Substitutions in a minibinder against a DUF6883 domain

The target, a DUF6883 domain-containing protein from Betaproteobacteria: MAAEMLPGVECAQVERRKVLDYLLATAHPDGGPKARFFLARGARADAWETFANILIEHARRNPVVGVRDDPQGRARLFQIDCRVPMPDDSAPCIRTVWELRKGAACPRLVTAYPAV

The starting design, a 70-residue minibinder: FSEEFVKSVVERYVARAVREGLAEDLDELMEVLYGIVYQEPDRELKRLLEEYVFNNQSQILDYFQEKKAQ

Predicted structure:
């Protein structure tokens, strides 16, 4: 079976607020511990676009491992595993989750976290 | 861990998010829930919570909106 890649990955979107207010926000009540993981790997809030591009590169080089349709047909969700190079020269296994809304050409990032 | 137990855990955290004003929409709610999943120390429960959150966003949104209306 051929590996499935994220549809529309060439225009995938990672919002600035997702990075600054959640993924790299150590003060976020629920995201703080995960933010510390990414910061320890060399992600930097003052270079948020670099981190966003790392997450897009994760989706470009890794296959989809899960797909779920919204029961009402509004969007599709995609899970992508595993490894991506980080600025500290590590290549952690992370999972990214992307949403492709019905009628949209470009998926948008929902979240990212270390995978087990 | 039963499916009913996993659902109840997610619903408790959704209710917390409403009570504490941690989320205004589904996107912010997902940020809360995936943060909780990351922090779960029990590997089996973590996997089940992750699976529930990924597979049941419509049900989660419905519950969120119900709690906000109260």
């Amino acid at each position: 079976m051929a590996a499935e890649m994220l549809p529309g990955v060439e225009c995938a979107q990672v919002e600035r607020r997702k990075v600054l207010d959640y993924l790299l926000a150590t003060a976020h009540p629920d995201g703080g511990p995960k933010a510390r993981f990414f910061l320890a790997r060399g992600a930097r809030a003052d270079a948020w676009e670099t981190f966003a591009n790392i997450l897009i590169e994760h989706a470009r080089r890794n296959p989809v491992v899960g797909v779920r349709d919204d029961p009402q047909g509004r969007a599709r969700l995609f899970q992508i595993d595993c490894r991506v190079p980080m600025p500290d020269d590590s290549a952690p296994c992370i999972r990214t989750v992307w949403e492709l809304r019905k009628g949209a050409a470009c998926p948008r990032l929902v979240t990212a976290y270390p995978a087990v | 861990f039963s499916e009913e137990f996993v659902k109840s855990v997610v619903e408790r955290y959704v209710a917390r998010a409403v009570r504490e004003g941690l989320a205004e929409d589904l996107d912010e709610l997902m940020e809360v829930l995936y943060g909780i999943v990351y922090q779960e120390p029990d590997r089996e429960l973590k996997r089940l919570l992750e699976e529930y959150v990924f597979n049941n966003q419509s049900q989660i949104l419905d519950y969120f909106q119900e709690k906000k209306a109260q």

The site on the target combined a helical region, carrying Arg17, Lys18, Tyr22, Pro33 and Lys34, with strands carrying Arg68, Leu77, Val97, Val110 and Tyr113. Loops supplied Asp30, Asp70 and Arg74. The binder's second helix lay mainly against the helical region and its third helix against the strands.

Nothing was measured in a laboratory: structures and outcomes alike came from computational prediction of the interface. Each mutant was made from, and compared with, the best design up to that point, called the parent.

1. In the mutant with asparagine in place of Arg43 and tyrosine in place of Phe54, predicted recognition of the target was far poorer than in the parent. No reliable bound arrangement emerged. Both positions lay in the binder's third helix, where Arg43 had made no lasting contact and Phe54 had rested against the target's Gly66, Val67, Arg68, Leu77, Phe78, Gln79 and Val97. An added hydroxyl might have fitted badly there, but the pairing left the cause open.

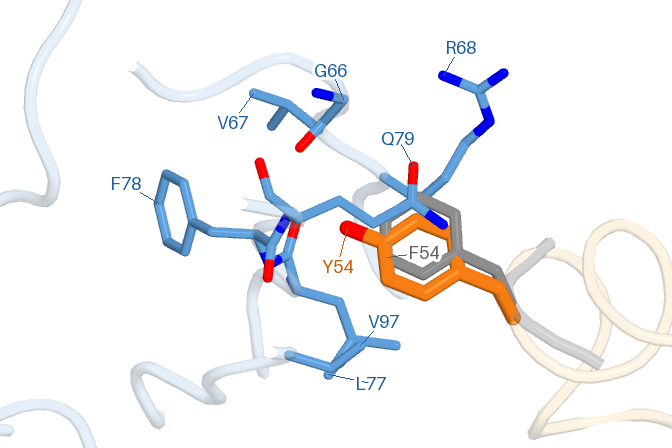
Tyrosine in place of Phe54, laid onto the parent's pose near the target's Arg68, Leu77 and Val97, with the old side chain gray, the new one orange and target residues blue. These views use one predicted model apiece and draw its polar contacts as dashes; the discussion ignores those that don't recur across predictions.

2. For the mutant with tyrosine in place of Met30, the modelled interface bound worse. This second-helix methionine had only grazed the target's Tyr22 and Val110. The tyrosine packed against Val110, but the binder's Arg16 and Gln39 lost their polar links to target Asp30, and its Phe54 left target Val97. The stiff ring may have gained local contact by displacing the binder.

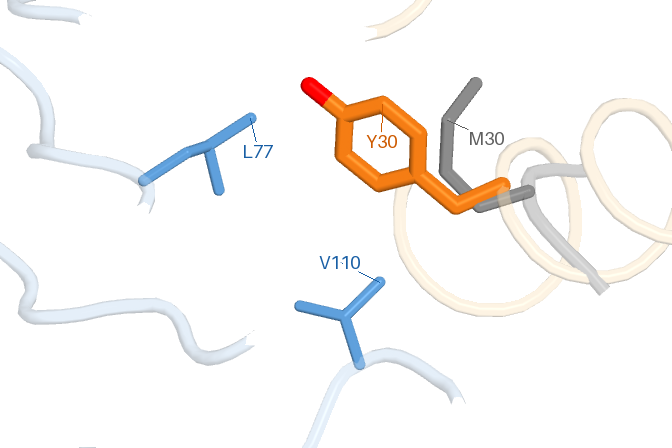
Tyrosine in place of Met30, with the target's Leu77 and Val110.

3. With lysine in place of Gln39 and aspartate in place of Phe54, the binder was predicted to bind far worse. It could not be placed with confidence. Gln39, in the second helix, had hydrogen-bonded to the backbone of target Asp30 and leaned on target Pro33. Aspartate offered a small, charged group where a broad nonpolar ring had been, a likely penalty, although the lysine could also have contributed.

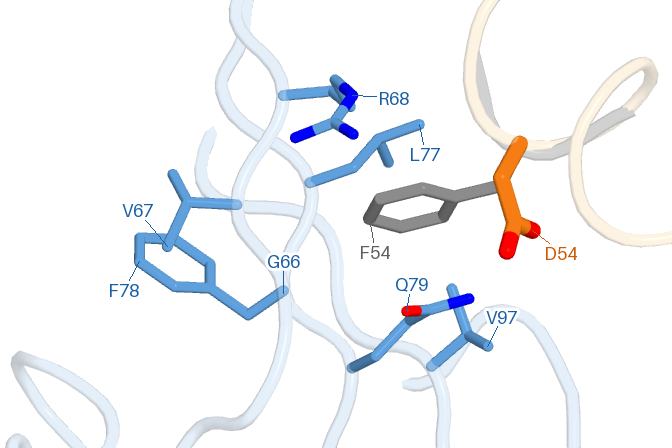
Aspartate in place of Phe54, laid onto the parent's pose near the target's Arg68, Leu77 and Val97.

4. What isoleucine in place of Gln57 produced was essentially unaltered predicted binding. Both side chains packed against target Leu77 from the third helix. Elsewhere, the binder's Met30 and Tyr34 gained packing, while its Arg16 and Asp27 lost salt bridges. Greater hydrophobicity alone seemed to offer little here, and the parent was retained.

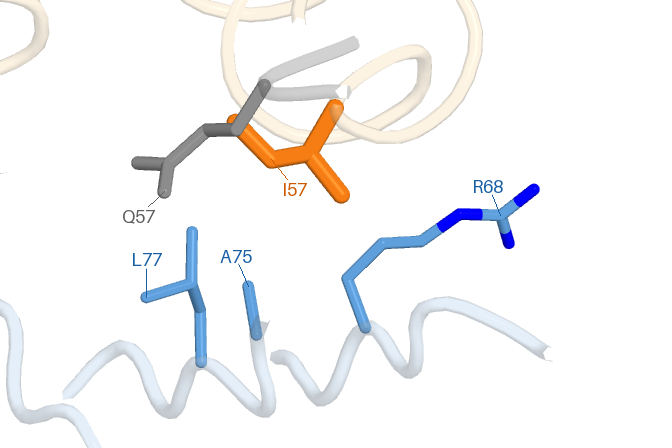
Isoleucine in place of Gln57, with the target's Arg68, Ala75 and Leu77.

5. With phenylalanine adopted in place of both Leu26 and Ser58, the target was expected to be held more tightly. Position 26, in the second helix, had no consistent target contact before or after. In the third helix, Ser58 had hydrogen-bonded to the target's Asp70 and Arg74, whereas Phe58 lay across Asp69, Asp70, Ala75 and Leu77. The binder's Met30 also settled against target Val110. Broader packing at position 58 was the natural explanation, though neither substitution was tested alone. Both were carried into the new parent.

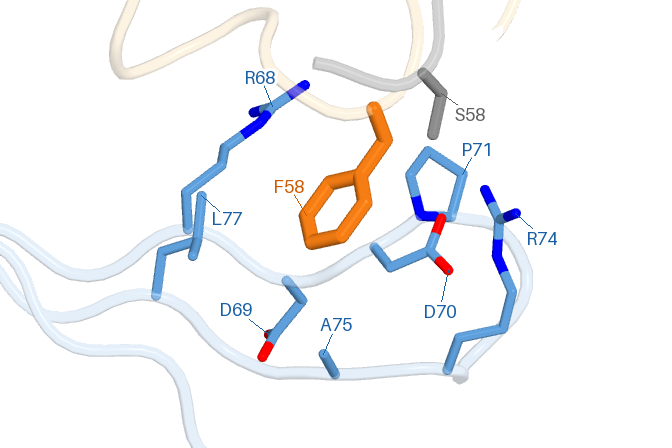
Phenylalanine in place of Ser58, with target residues including Asp69, Asp70, Arg74, Ala75 and Leu77.

6. In the mutant with alanine in place of Glu31 and valine in place of Phe54, computed recognition was far poorer, with no dependable pose. From the second helix, Glu31 had formed salt bridges with the target's Lys18 and Lys34, hydrogen-bonded to Thr111 and packed against Lys18 and Tyr22. Alanine could supply neither charge nor hydrogen bond, and valine, although nonpolar, lacked the ring's reach. Either loss might have been responsible.

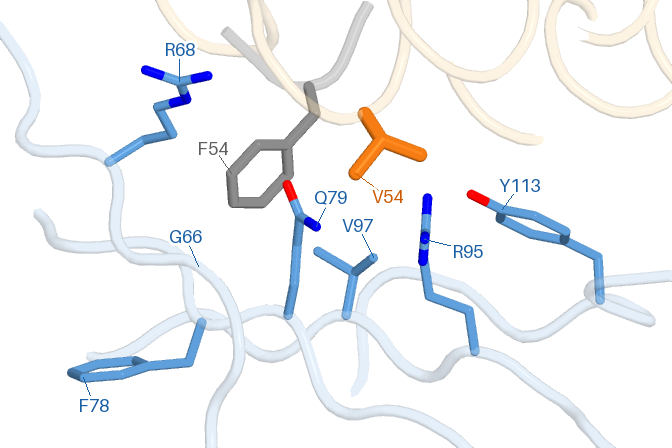
Valine in place of Phe54, with target residues including Arg68, Phe78, Gln79 and Val97.

7. For the mutant with alanine in place of Gln39 and histidine in place of Phe54, the interface was predicted to bind far worse. No convincing complex was obtained. Alanine removed the amide that had reached the backbone of target Asp30. Histidine kept a flat ring, but a smaller and more polar one, perhaps ill suited to the target's Leu77 and Val97. The two effects could not be separated.

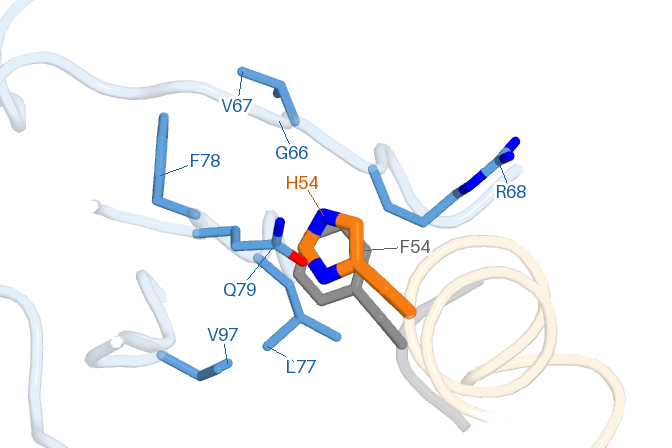
Histidine in place of Phe54, with target residues including Arg68, Leu77 and Val97.

8. With aspartate in place of Phe54 and asparagine in place of Asp62, the binder was expected to bind far worse. Its position on the target became uncertain. Asp62, farther along the third helix, had only brushed the target's Gln72 and Arg74. Suspicion therefore fell mainly on position 54, where burying a carboxylate would probably have been costly.

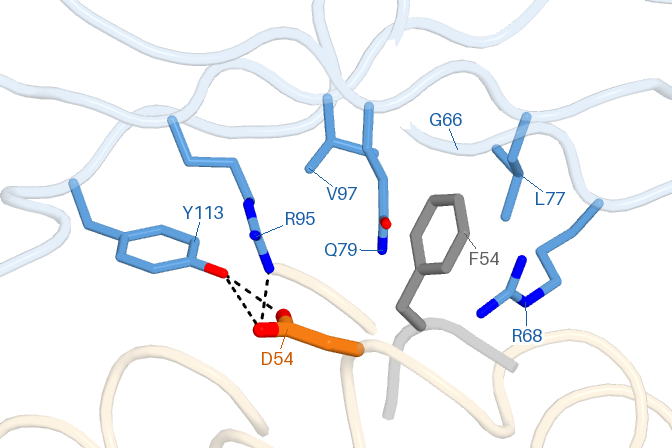
Aspartate in place of Phe54, with target residues including Arg68, Leu77, Arg95 and Val97.

9. What phenylalanine in place of Ile36 produced was weaker predicted binding. The second-helix isoleucine had scarcely reached target Asp30. The ring packed against it, while the binder's Glu50 lost its hydrogen bond to target Tyr113. A charged loop residue was presumably a poor partner for a nonpolar ring, and the extra bulk may have shifted the binder.

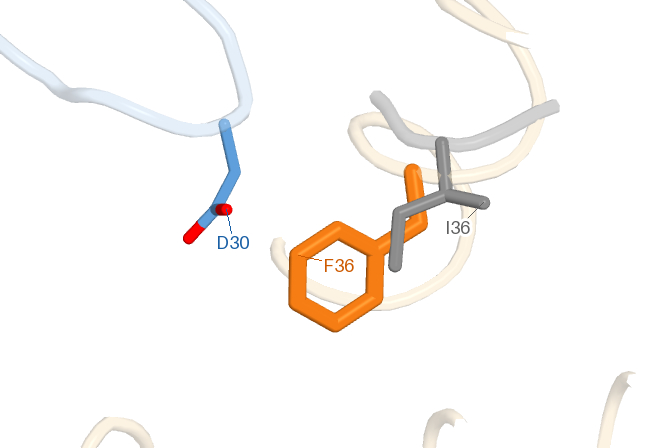
Phenylalanine in place of Ile36, with the target's Asp30.

10. With tyrosine adopted in place of Phe54, and nothing else changed, the target was expected to be held far more weakly. No trustworthy pose remained, so this substitution was damaging even without a partner. The two side chains differed only by a hydroxyl. The inference was that the target's strands offered a close, largely nonpolar fit, with no room or suitable hydrogen-bond partner for that group.

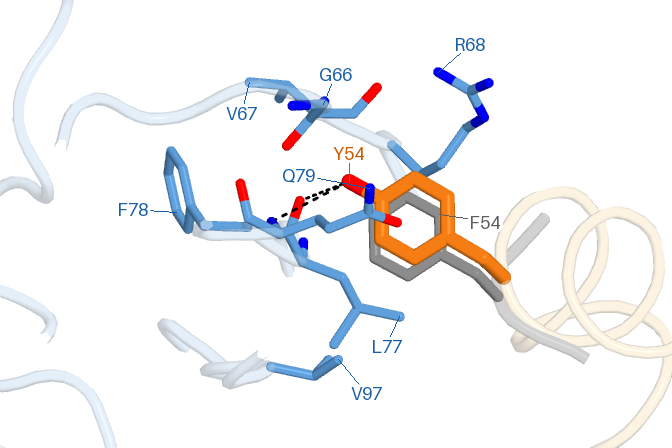
Tyrosine in place of Phe54, with target residues including Gly66, Leu77, Phe78 and Val97.

11. In the mutant with leucine in place of Glu50, predicted recognition was about equal to the parent's. This third-helix glutamate had made a salt bridge with target Arg95 and both hydrogen-bonded to and packed against target Tyr113. Leucine kept only the packing, while the binder's Glu31 and Tyr38 gained packing on the target's Thr111 and Tyr113, respectively. The polar links were apparently replaceable, but the parent stayed.

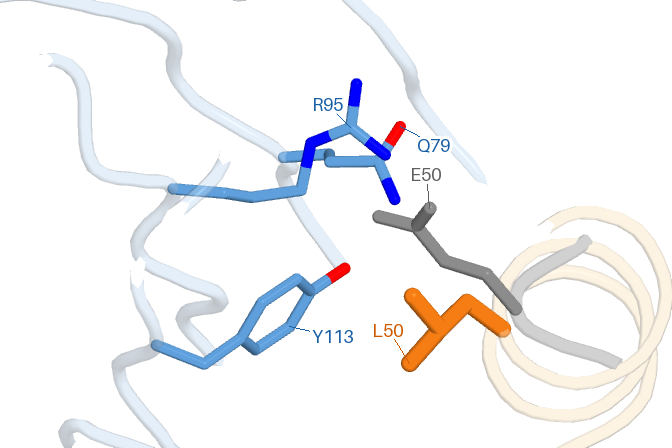
Leucine in place of Glu50, with the target's Gln79, Arg95 and Tyr113.

12. For the mutant with isoleucine in place of Tyr34, the modelled interface bound far worse. From the second helix, the tyrosine had covered the target's Thr111 and Tyr113, but isoleucine reached only Tyr113. The binder's Phe54 also lost contact with the target's Phe78 and Val97, and a new contact between binder Phe58 and target Pro71 did not compensate. The larger ring probably helped to seat the neighboring helix as well as its own.

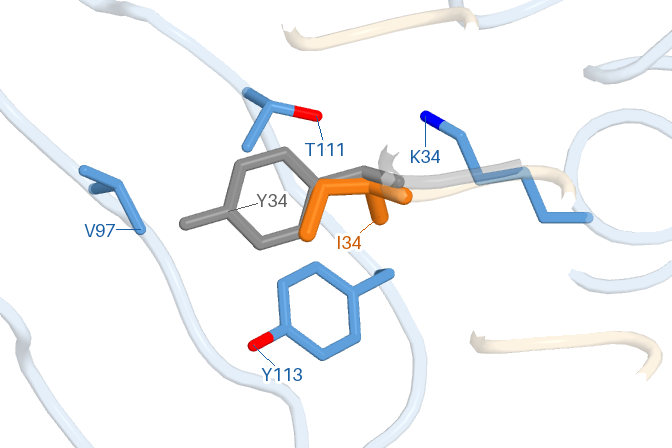
Isoleucine in place of Tyr34, with the target's Lys34, Val97, Thr111 and Tyr113.

13. With histidine in place of Gln57, the binder was predicted to bind far better. Histidine packed against target Leu77, as glutamine had. Nearby, the binder's Asn55 gained packing on target Arg68, and its Asp62 gained a hydrogen bond to target Gln72. A flat, polar ring may have positioned the third helix better than glutamine or isoleucine did, though these modest contact changes did not explain so large a gain. This mutant became the parent.

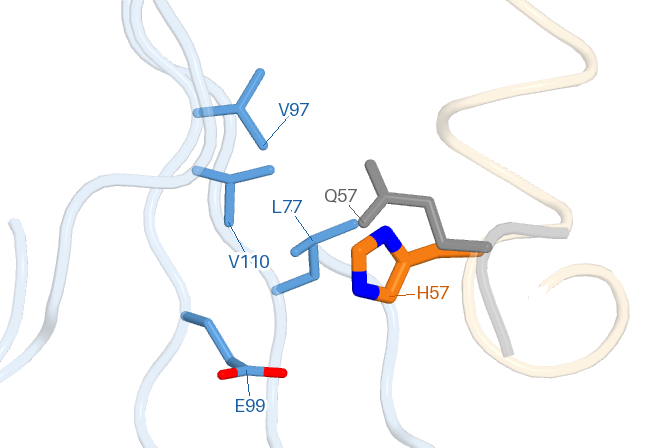
Histidine in place of Gln57, with the target's Leu77, Val97, Glu99 and Val110.

14. What methionine in place of Glu31 and tyrosine in place of Phe58 together produced was weaker computed binding. Methionine kept the glutamate's packing and added target Leu23, but gave up the salt bridges to the target's Lys18 and Lys34 and the hydrogen bond to Thr111. Tyr58 hydrogen-bonded to target Glu99 while losing the phenylalanine's packing on Arg68 and Leu77. The binder's Asp62 also lost its bond to target Gln72. Lost charge pairing, a shifted ring or both could have accounted for the decline.

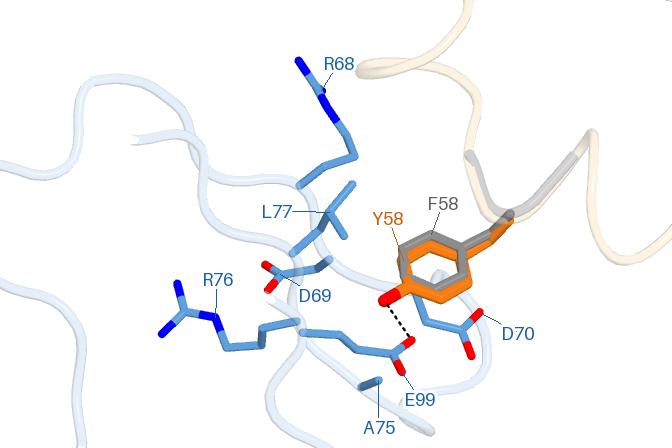
Tyrosine in place of Phe58, with target residues including Arg68, Ala75, Leu77 and Glu99.

15. With isoleucine adopted in place of Leu61, the target was expected to be held more weakly. Both residues made only glancing contact with target Arg74 from the third helix, so the contacts gave no explanation. Isoleucine branches close to the backbone and generally suits a helix less well than leucine, which may have mattered.

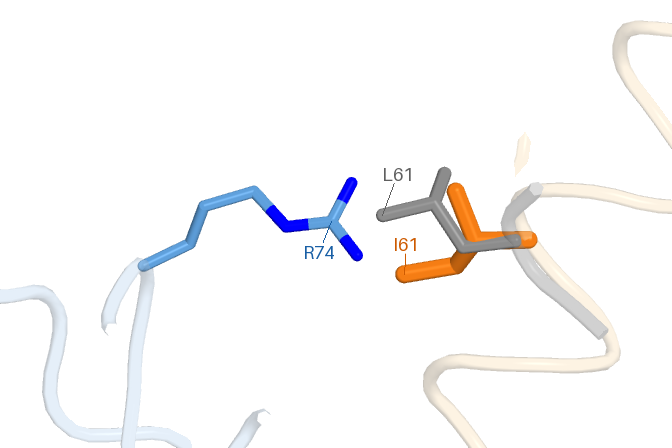
Isoleucine in place of Leu61, with the target's Arg74.

16. In the mutant with valine in place of Glu50 and alanine in place of Phe54, predicted recognition was far poorer. No credible placement was found. Valine could not reproduce the glutamate's polar links to the target's Arg95 and Tyr113, though leucine had managed without them. The hollow left by removing the ring at position 54 was the likelier cause, but was not tested separately.

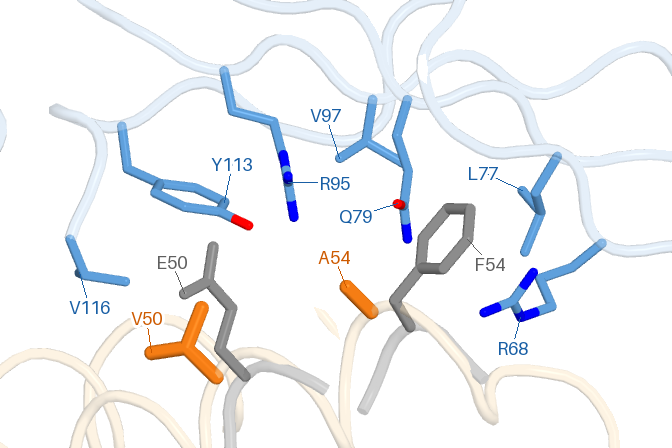
Alanine in place of Phe54 and valine in place of Glu50, with target residues including Leu77, Arg95, Val97 and Tyr113.

17. For the mutant with lysine in place of Glu28, the modelled interface bound much as before. The second-helix glutamate had formed a salt bridge with target Arg17, and lysine packed against that arginine despite their like charges. The binder's Asp25 lost its bridge to Arg17, while its Glu31 gained one and lost another to target Lys34. Such rearrangement perhaps absorbed the charge reversal. The parent was kept.

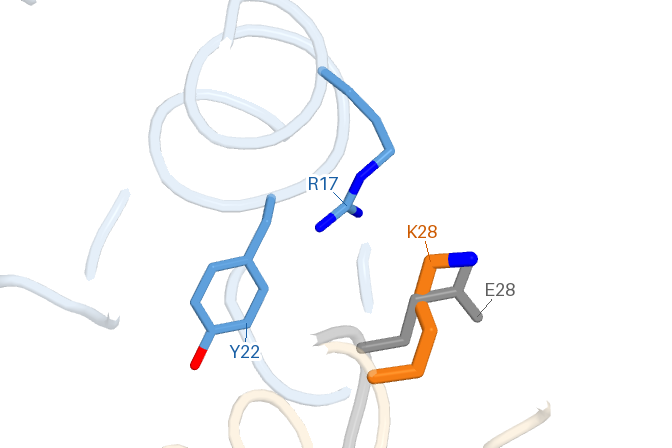
Lysine in place of Glu28, with the target's Arg17 and Tyr22.

18. With isoleucine in place of Val18 and serine in place of Gly35, the binder was predicted to bind about the same. Position 18, in the first helix, stayed out of regular contact with the target. In the second helix, serine packed against target Asp30, which glycine had hardly met, and the binder's Leu22 reached target Pro29. These small additions brought no evident benefit, and neither substitution was kept.

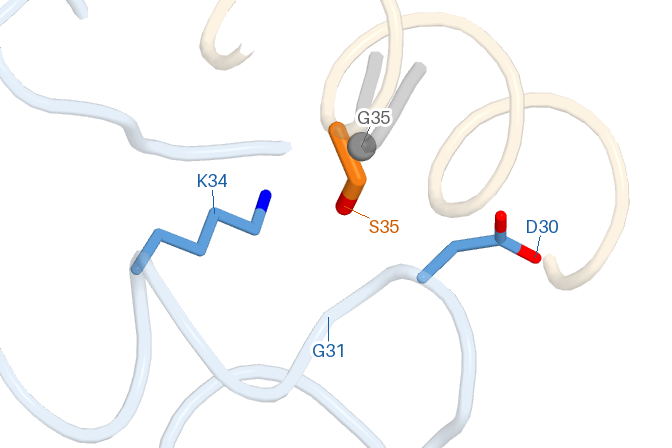
Serine in place of Gly35, with the target's Asp30, Gly31 and Lys34.

The best design overall was mutant 13, which carried Phe26, His57 and Phe58 and was predicted to bind far better than the starting design, with a confidently modelled interface: FSEEFVKSVVERYVARAVREGLAEDFDELMEVLYGIVYQEPDRELKRLLEEYVFNNHFQILDYFQEKKAQ

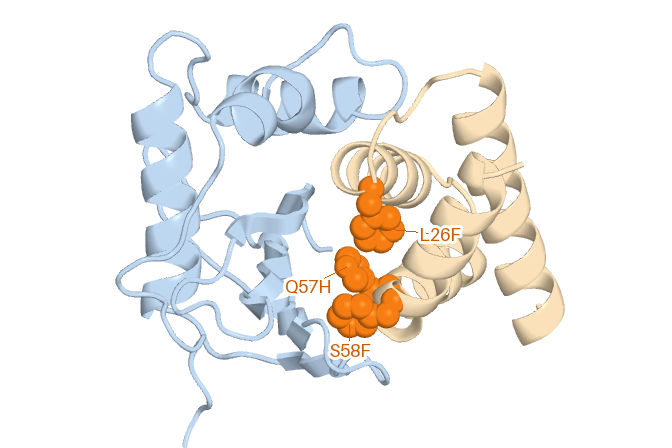
The whole final complex, with the target pale blue, the binder pale orange and the side chains that differ from the start as orange spheres.

For this target, the predictions favored a set of binder rings laid across the strands. Position 54 called for phenylalanine against the target's Leu77, Phe78 and Val97: every mutant that replaced it fared far worse, although only tyrosine was tested alone. Position 34 favored tyrosine over the shorter isoleucine for covering the target's Thr111 and Tyr113. Beside target Leu77, histidine was preferred at position 57, and phenylalanine at 58 was supported with the caveat that it arrived together with Phe26.

The favored design also set acidic residues, notably Glu31, against the target's Arg17, Lys18 and Lys34, and used Gln39 to reach the backbone of target Asp30, though neither binder residue was changed alone. Individual salt bridges from binder positions 28 and 50 appeared dispensable. The predictions argued against bulky aromatics at binder positions 30 and 36, isoleucine at 61 and, most consistently, any change to the size or polarity of the ring at 54.